# Reading a nanobody interface on an aldolase, swap by swap

An aspartate beside a greasy patch of valine, alanine and phenylalanine is the most distinctive residue of this site. It belongs to an aldolase from Hyphomicrobiales, of which the sequence below may be only one domain. The binder is a nanobody, numbered sequentially along the chain shown rather than by an antibody scheme. Every structure here was modelled, and every verdict on binding is a prediction of interface quality that no experiment has tested.

Target sequence: MSTFDKREDTFEKTFVHEEELQFRAEARRNKLLGLWAAEKLGKSPEQARIYANDLVAAETAANASQIVLERVIKDFQAAGVDQSEHQVRRMMDELLATATAEIKAGK

Starting nanobody: QVQLQESGGGLVQAGGSLRLSCAVSGSGISVIGMGWYRQAPGKQREFVASISSSGTTTYRDSVKGRFTISRDNAKNTVYLQMNSLKPEDTAVYYCNALVQLLSGGLPLGLYWGQGTQVTVSS

This is the structural model for those sequences.
């Protein structure tokens, strides 16, 4: 009788853990993207940290990924950075994979 | 422990104004971002506005020009100035905050307040 209950509890704990990992991975992806974009924008190390934290803060809003994408594209266009929307989207995907691996590895 | 406390809700006539406040308390925390959501009965909770620690803001289109989000970093407090209120602004307003420990021991987390009722009568 308790085997099913233990399995159910394990599934619920695993599912909650996966959602927490996804949230943390997305936030870390935004930080990594912000540091990458700040470098392209020629920002100082302190300016880059502030820029990246602004992108992480987008997680307080709905559609954080879209907000972050649009912010980076706008800033690149204003600064004349030669990066297309497609290139920024690809970087976001690559950085999400990196962030996910780091979170799963306990980093 | 991270705790959020909203205040400033109430009953106001259409065209009126209200100012909401939300203070984030906790020892050794860094508040990365803060924001406001609202939920009317029978509807999904919807985004209203957010603000980063550097002051970068984002607004729901329907409130742009009427609502202003601001924050006081020294007090870890976010404000929502709501002007030209309409009956469709009636909802429970919730603040949220994206918080991390300064030492890095607490994982980054999104925290919510209990909500404050805003009622706009015609």
């Amino acid at each position: 009788m308790s085997t099913f209950d233990k399995r159910e509890d394990t599934f619920e704990k695993t599912f909650v853990h996966e959602e927490e990992l996804q949230f943390r991975a997305e936030a870390r992806r935004n930080k990594l993207l912000g540091l990458w974009a700040a470098e392209k924008l020629g920002k100082s190390p302190e300016q880059a940290r502030i820029y990246a934290n602004d992108l992480v803060a987008a997680e307080t809003a709905a559609n954080a990924s879209q907000i972050v994408l649009e912010r980076v594209i706008k800033d690149f266009q204003a600064a004349g950075v030669d990066q297309s929307e497609h290139q920024v989207r690809r970087m976001m995907d690559e950085l999400l994979a990196t962030a996910t691996a780091e979170i799963k590895a306990g980093k | 422990q991270v705790q959020l406390q909203e205040s400033g809700g109430g009953l106001v006539q259409a065209g009126g104004s209200l100012r909401l406040s939300c203070a984030v308390s906790g020892s050794g925390i860094s508040v990365i971002g803060m924001g406001w959501y609202r939920q009317a009965p029978g509807k999904q909770r919807e985004f209203v506005a957010s603000i980063s620690s550097s002051g970068t803001t984002t607004y729901r289109d329907s409130v742009k020009g009427r609502f202003t989000i601001s924050r006081d970093n020294a007090k870890n407090t976010v404000y929502l100035q709501m002007n030209s209120l309409k009956p469709e602004d009636t909802a429970v307003y919730y603040c949220n905050a994206l918080v991390q420990l300064l030492s890095g021991g607490l994982p980054l987390g999104l925290y919510w307040g209990q909500g404050t009722q805003v009622t706009v009568s015609s």

In the starting design, the binder's Ser52, Ser54 and Thr56 (CDR2) all hydrogen-bonded to the target's Asp54. Ile32 (CDR1) sat against the target's Val56 and Ala57, while Leu98 and Leu110 (CDR3) reached its Phe23. The side chains of Asn96 (CDR3) and Tyr37 (framework) hydrogen-bonded to target backbone around Thr60, and Phe47 (framework) rested on Ala61 and Ala62. This was the first baseline; each design below was built on the best one so far.

## p.Gly109Arg

What happened to predicted binding with p.Gly109Arg was that it stayed about level, so the baseline was kept. Gly109, in CDR3, had only grazed the target's Phe23. The arginine formed a salt bridge with the target's Glu20. Opposite charges suit each other, but the cost of stripping water from both may have cancelled the gain.

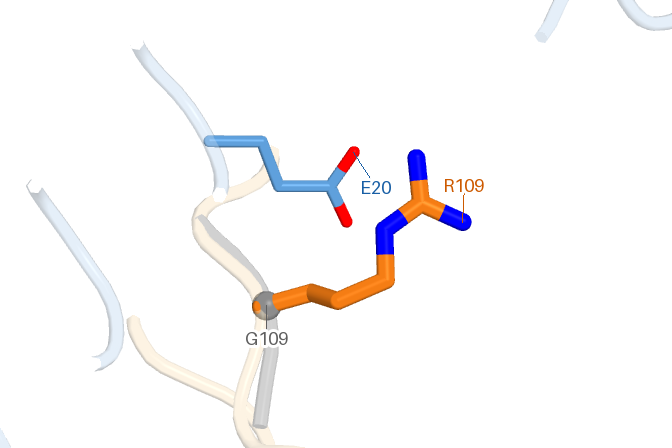
p.Gly109Arg beside the target's Glu20, with the old side chain in gray, the new one in orange and the target residue in blue. Here and below, any dashes link polar atoms that lie close in one sampled model; some don't hold up in repeat predictions, and the text doesn't count them.

## p.Asn96Gly with p.Leu110Tyr

Scoring of p.Asn96Gly with p.Leu110Tyr placed the design far below the baseline in predicted binding, and the baseline stood. In CDR3, Asn96 had hydrogen-bonded to the backbone of the target's Thr60, and Leu110 had lain against its Phe23. Glycine has no side chain to make that hydrogen bond, which may have hurt. The model gave no reliable placement for either new residue, and the pair cannot be separated.

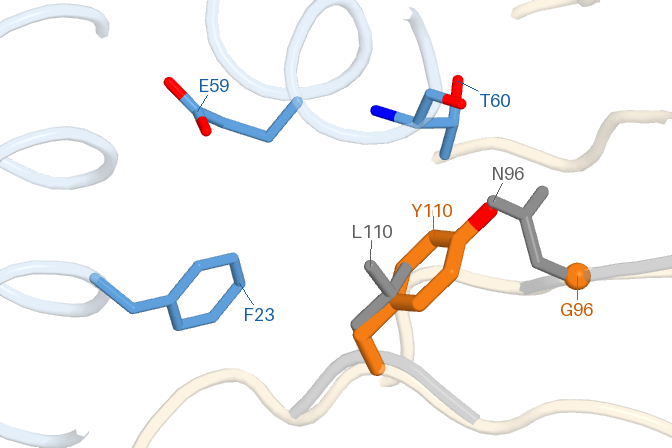
p.Asn96Gly and p.Leu110Tyr laid onto the earlier design's pose, near the target's Phe23, Glu59 and Thr60.

## p.Ser103Asn

Bottom line on p.Ser103Asn: predicted binding was about unchanged, and the baseline remained. This CDR3 position had no steady contact with the target as serine, and gained none as asparagine. Exchanging one polar side chain for another away from the interface probably left little to alter.

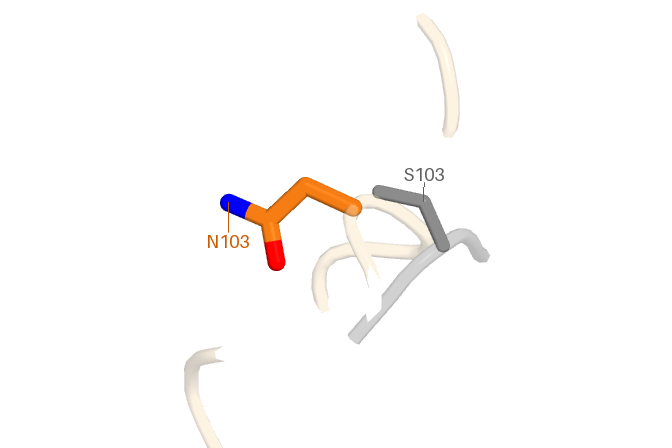
p.Ser103Asn, with no target residue close enough to be drawn.

## p.Pro107Asp

In the p.Pro107Asp design, the interaction with the target was predicted to be weakened, so the baseline was retained. Pro107, in CDR3, had made only slight contact with the target's Arg24. The aspartate formed a salt bridge with the target's Arg28, a sensible match of charges. The contacts therefore do not explain the loss.

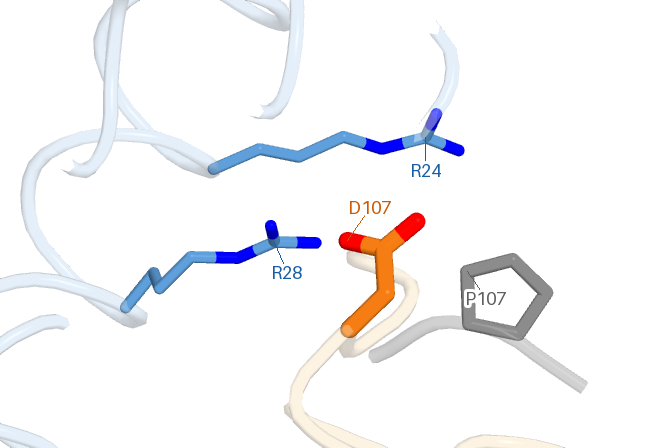
p.Pro107Asp beside the target's Arg24 and Arg28, with the old binder laid onto the new pose.

## p.Ser54Lys with p.Thr58Ser

Flag on p.Ser54Lys with p.Thr58Ser: a large predicted loss of affinity, leaving the baseline in place. Both positions are in CDR2. Ser54 had hydrogen-bonded to the target's Asp54, and Thr58 had lightly touched its Ile67. Lysine's charge is opposite to aspartate's, so charge alone would not have forecast this. Neither new side chain was placed reliably, and the contacts leave the result unexplained.

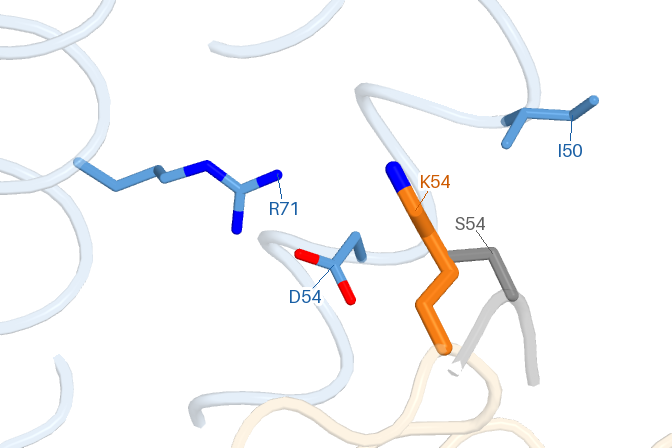
p.Ser54Lys near the target's Ile50, Asp54 and Arg71.

## p.Asn96Asp with p.Leu110Glu

When p.Asn96Asp and p.Leu110Glu went into the binder together, predicted affinity for the target fell sharply, and the baseline held its place. Asn96 had been hydrogen-bonded to the backbone of the target's Thr60, and Leu110 had covered its Phe23. Two new negative charges, one of them beside a greasy phenylalanine, were probably a poor fit. No dependable pose emerged for either residue, so the blame cannot be divided.

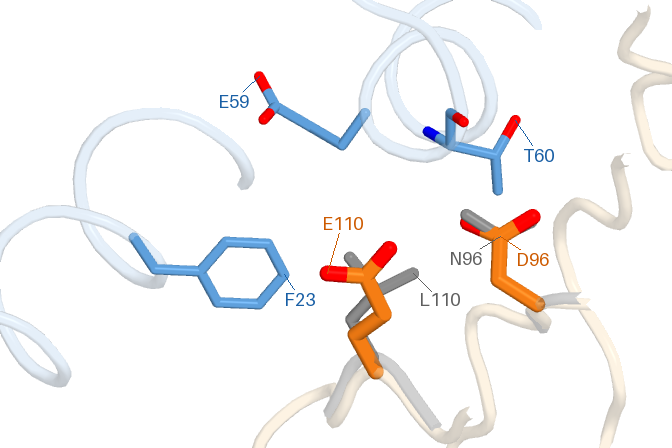
p.Asn96Asp and p.Leu110Glu laid onto the earlier design's pose, near the target's Phe23, Glu59 and Thr60.

## p.Thr58His

What happened to predicted binding with p.Thr58His was that it went up, and this design became the new baseline. Thr58, in CDR2, had made only light contact with the target's Ile67. The histidine settled firmly against that isoleucine. Its larger, aromatic ring probably covered more of the greasy side chain than threonine could.

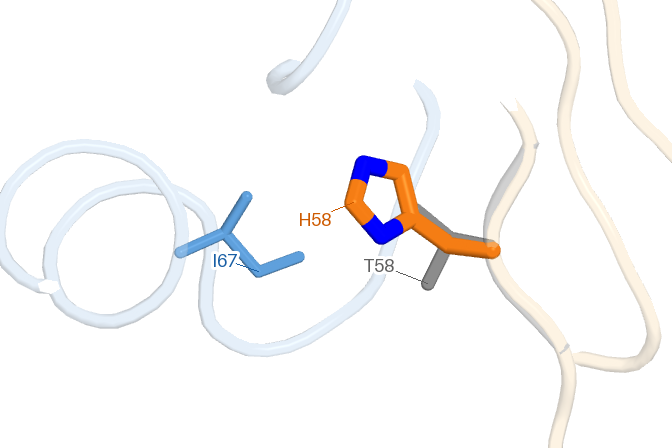
p.Thr58His against the target's Ile67, with the old binder laid onto the new pose.

## p.Gly33Lys with p.Tyr111Val

Scoring of p.Gly33Lys with p.Tyr111Val placed the design far below the baseline in predicted binding, so neither swap was carried forward. Gly33, in CDR1, lay close to the target's Ala57 and Thr60, while Tyr111, in CDR3, had no steady target contact. A long, charged lysine may not have fitted where glycine had been. Neither new residue was modelled dependably, and their effects remain tangled.

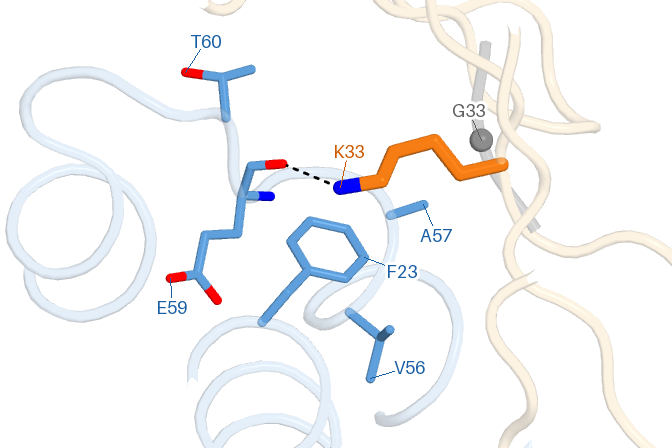
p.Gly33Lys near the target's Phe23, Val56, Ala57, Glu59 and Thr60.

## p.Gly109Tyr

Bottom line on p.Gly109Tyr: poorer predicted binding, with the baseline kept. Where glycine had just brushed the target's Phe23, tyrosine lay against its Arg24. The pose shifted: the binder's Ser50 gained contact with the target's Ala61 and Leu108 with its Ala27, while Leu98 exchanged Ala57 for Val56. The bulky ring may have forced that shift, though the contacts gained do not account for a loss.

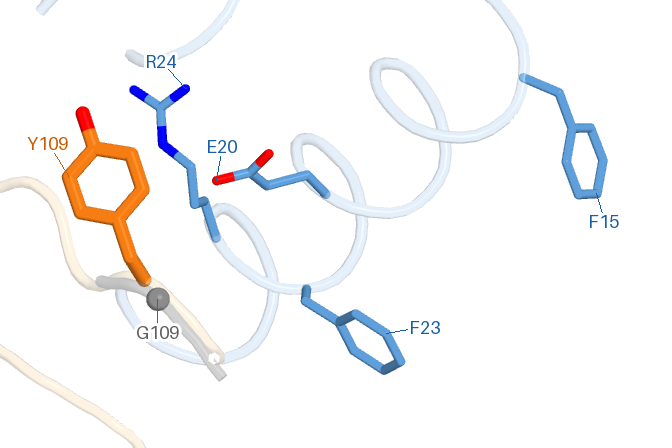
p.Gly109Tyr near the target's Phe15, Glu20, Phe23 and Arg24.

## p.Ser52Val

In the p.Ser52Val design, the interaction with the target was predicted to be greatly weakened, and the baseline stood. Ser52, in CDR2, had hydrogen-bonded to the target's Asp54; valine rested on Ala57 instead. As the pose moved, the binder's Thr56 also lost its hydrogen bond to Asp54, and Ile32 lost its contact with Val56. A greasy side chain cannot satisfy a charged aspartate, which probably explains much of the drop.

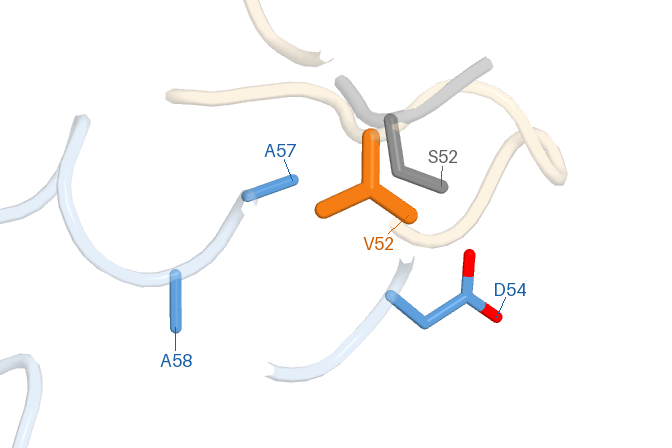
p.Ser52Val near the target's Asp54, Ala57 and Ala58.

## p.Ser52Asn

Flag on p.Ser52Asn: another large predicted loss of affinity, with the baseline unchanged. Asparagine is polar, yet it only skimmed the target's Asp54 and Ala57 and did not replace serine's hydrogen bond. Thr56 lost its own bond to Asp54 as the pose shifted, despite new contacts from the binder's Ser50 to Ala61 and Leu108 to Val56. Asparagine's greater size may have been the problem.

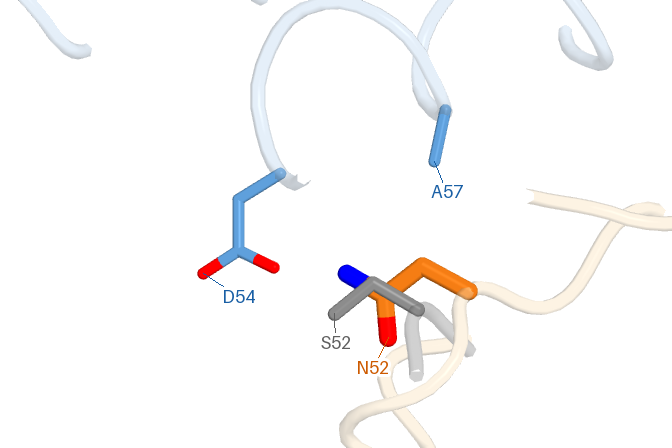
p.Ser52Asn near the target's Asp54 and Ala57.

## p.Ser54Ala with p.Leu98Val

When p.Ser54Ala and p.Leu98Val went into the binder together, predicted affinity for the target rose, and both swaps joined the baseline. Ser54 gave up its hydrogen bond to the target's Asp54, leaving alanine in slight contact. At position 98, valine kept leucine's contacts with Phe23, Glu59 and Thr60 but lost Ala57. Elsewhere, the binder's Leu108 gained Val56. That extra greasy contact may have helped, but which swap mattered is unknown.

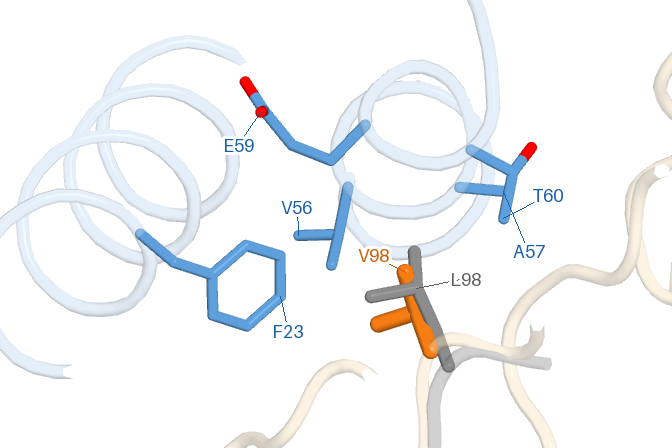
p.Leu98Val near the target's Phe23, Val56, Ala57, Glu59 and Thr60.

## p.Gly33Leu with p.Leu108Ile

What happened to predicted binding with p.Gly33Leu and p.Leu108Ile was that it went down steeply, so the baseline stayed. Gly33 had sat close to the target's Ala57 and Thr60, and Leu108, in CDR3, had nestled against its Ala27 and Val56. Leucine's bulk at position 33 may have been hard to accommodate. Neither new side chain had a trustworthy pose, and the pairing hides which did the harm.

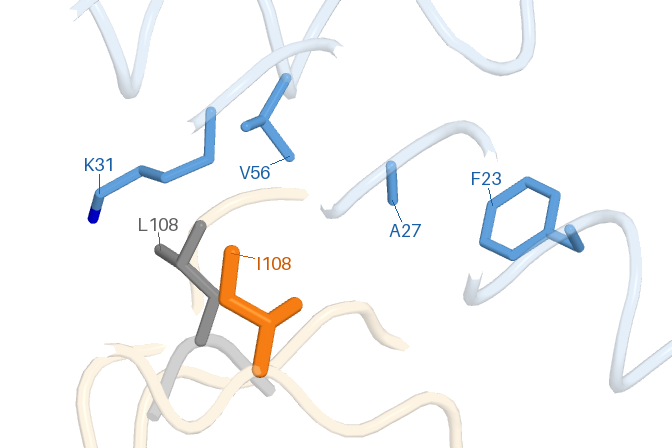
p.Leu108Ile near the target's Phe23, Ala27, Lys31 and Val56.

## p.Ile32Pro with p.Gly35Ala

Scoring of p.Ile32Pro with p.Gly35Ala placed the design below the baseline in predicted binding, and the baseline was retained. In CDR1, Ile32 had touched the target's Asn53, Val56 and Ala57; proline kept only Ala57. Alanine at position 35 made fuller contact with Thr60 than glycine had. Proline's lost contacts are a likely contributor, although the two swaps were not tested apart.

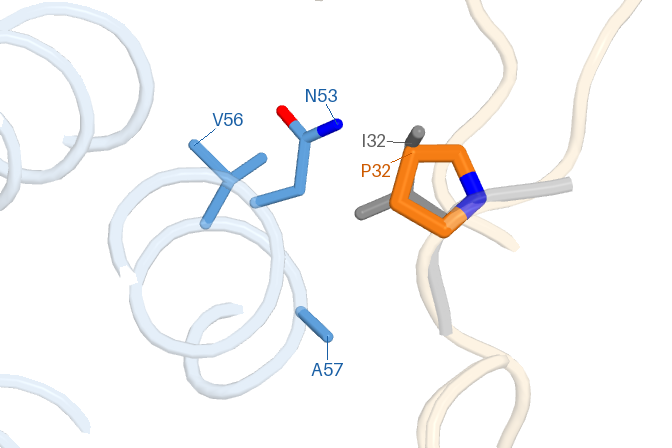
p.Ile32Pro near the target's Asn53, Val56 and Ala57.

## p.Val98Pro with p.Gly104Ile

Bottom line on p.Val98Pro with p.Gly104Ile: much poorer predicted binding, and no change to the baseline. Val98 had been set against the target's Phe23, Glu59 and Thr60, whereas Gly104, also in CDR3, had no steady target contact. Proline's rigidity may have disturbed the loop. Neither replacement could be placed with assurance, so the cause stays open.

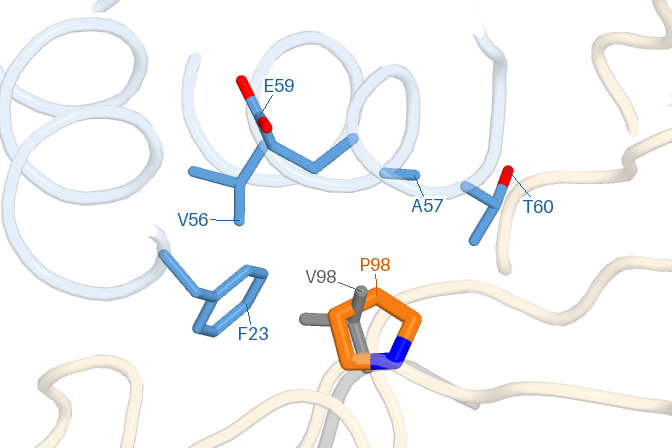
p.Val98Pro near the target's Phe23, Val56, Ala57, Glu59 and Thr60.

## p.Ile32Val with p.Ser52Thr

In the p.Ile32Val with p.Ser52Thr design, the interaction with the target was predicted to be greatly weakened, and the baseline held. Valine, shorter than isoleucine, kept the target's Asn53 and Ala57 but lost Val56. Threonine preserved the hydrogen bond to Asp54 and added contact with Ala57. The one lost contact seems too small to explain so large a drop, and the swaps were not separated.

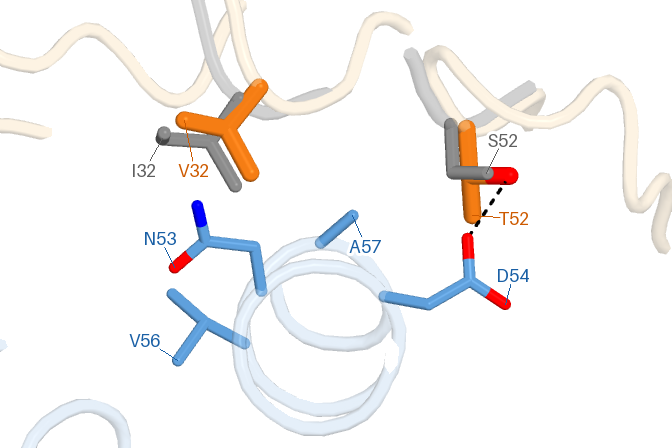
p.Ile32Val and p.Ser52Thr near the target's Asn53, Asp54, Val56 and Ala57.

## p.Ile32Leu with p.Leu108Phe

Flag on p.Ile32Leu with p.Leu108Phe: a predicted gain in affinity, and both swaps entered the baseline. Leu32 kept all of isoleucine's contacts with the target's Asn53, Val56 and Ala57. Phe108 kept leucine's contacts with Ala27 and Val56 and added Arg28 and Lys31. The larger aromatic ring probably accounts for that wider reach, though the gain belongs to the pair.

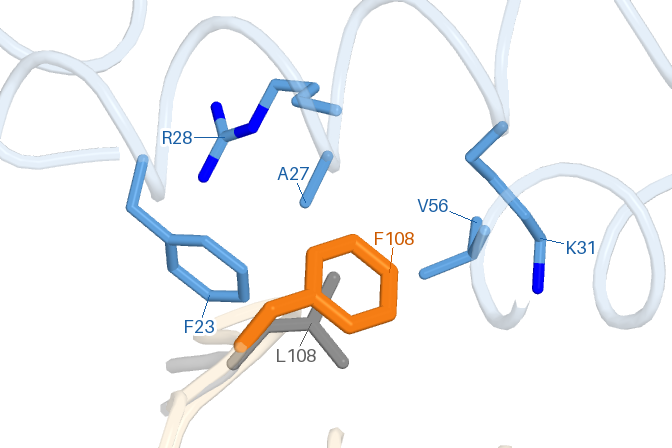
p.Leu108Phe near the target's Phe23, Ala27, Arg28, Lys31 and Val56.

## The final design

The last baseline was the best overall, with predicted binding far better than the starting design's. It carried p.Ile32Leu, p.Ser54Ala, p.Thr58His, p.Leu98Val and p.Leu108Phe.

Final nanobody: QVQLQESGGGLVQAGGSLRLSCAVSGSGISVLGMGWYRQAPGKQREFVASISSAGTTHYRDSVKGRFTISRDNAKNTVYLQMNSLKPEDTAVYYCNAVVQLLSGGLPFGLYWGQGTQVTVSS

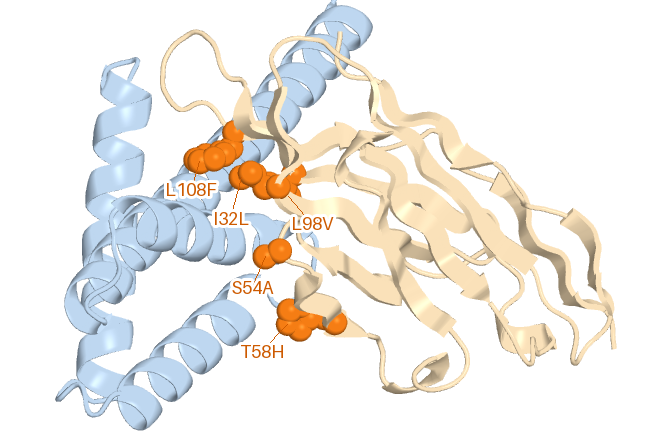
The whole final complex, with the target in pale blue, the binder in pale orange and the side chains that differ from the start as orange spheres.

## What this target wants from a binder

The predictions favor a small hydroxyl side chain at binder position 52, facing the target's Asp54. Serine was best there; valine and asparagine each failed alone, and threonine failed only alongside another swap. Thr56 shared that aspartate in the final model, whereas the hydroxyl at position 54 proved dispensable in the company of p.Leu98Val.

Around the aspartate, the site favors greasy side chains of the right shape: leucine or isoleucine at 32, valine or leucine at 98, and phenylalanine at 108, beside Val56 and Ala27. Histidine at 58 is the clearest single gain, covering Ile67. Leu110 against Phe23 and Asn96 at the Thr60 backbone are worth keeping, though they were only ever changed together. Tyr37 and Phe47 were never tested, but they kept contact with the Thr60 to Ala62 stretch.

The predictions advise against bulk at Gly33, with the doubt that both attempts came in pairs, and against proline at 32 or 98, with the same doubt. They also warn against trusting a new salt bridge by itself: one at position 109 gained nothing, and one at 107 came with a loss.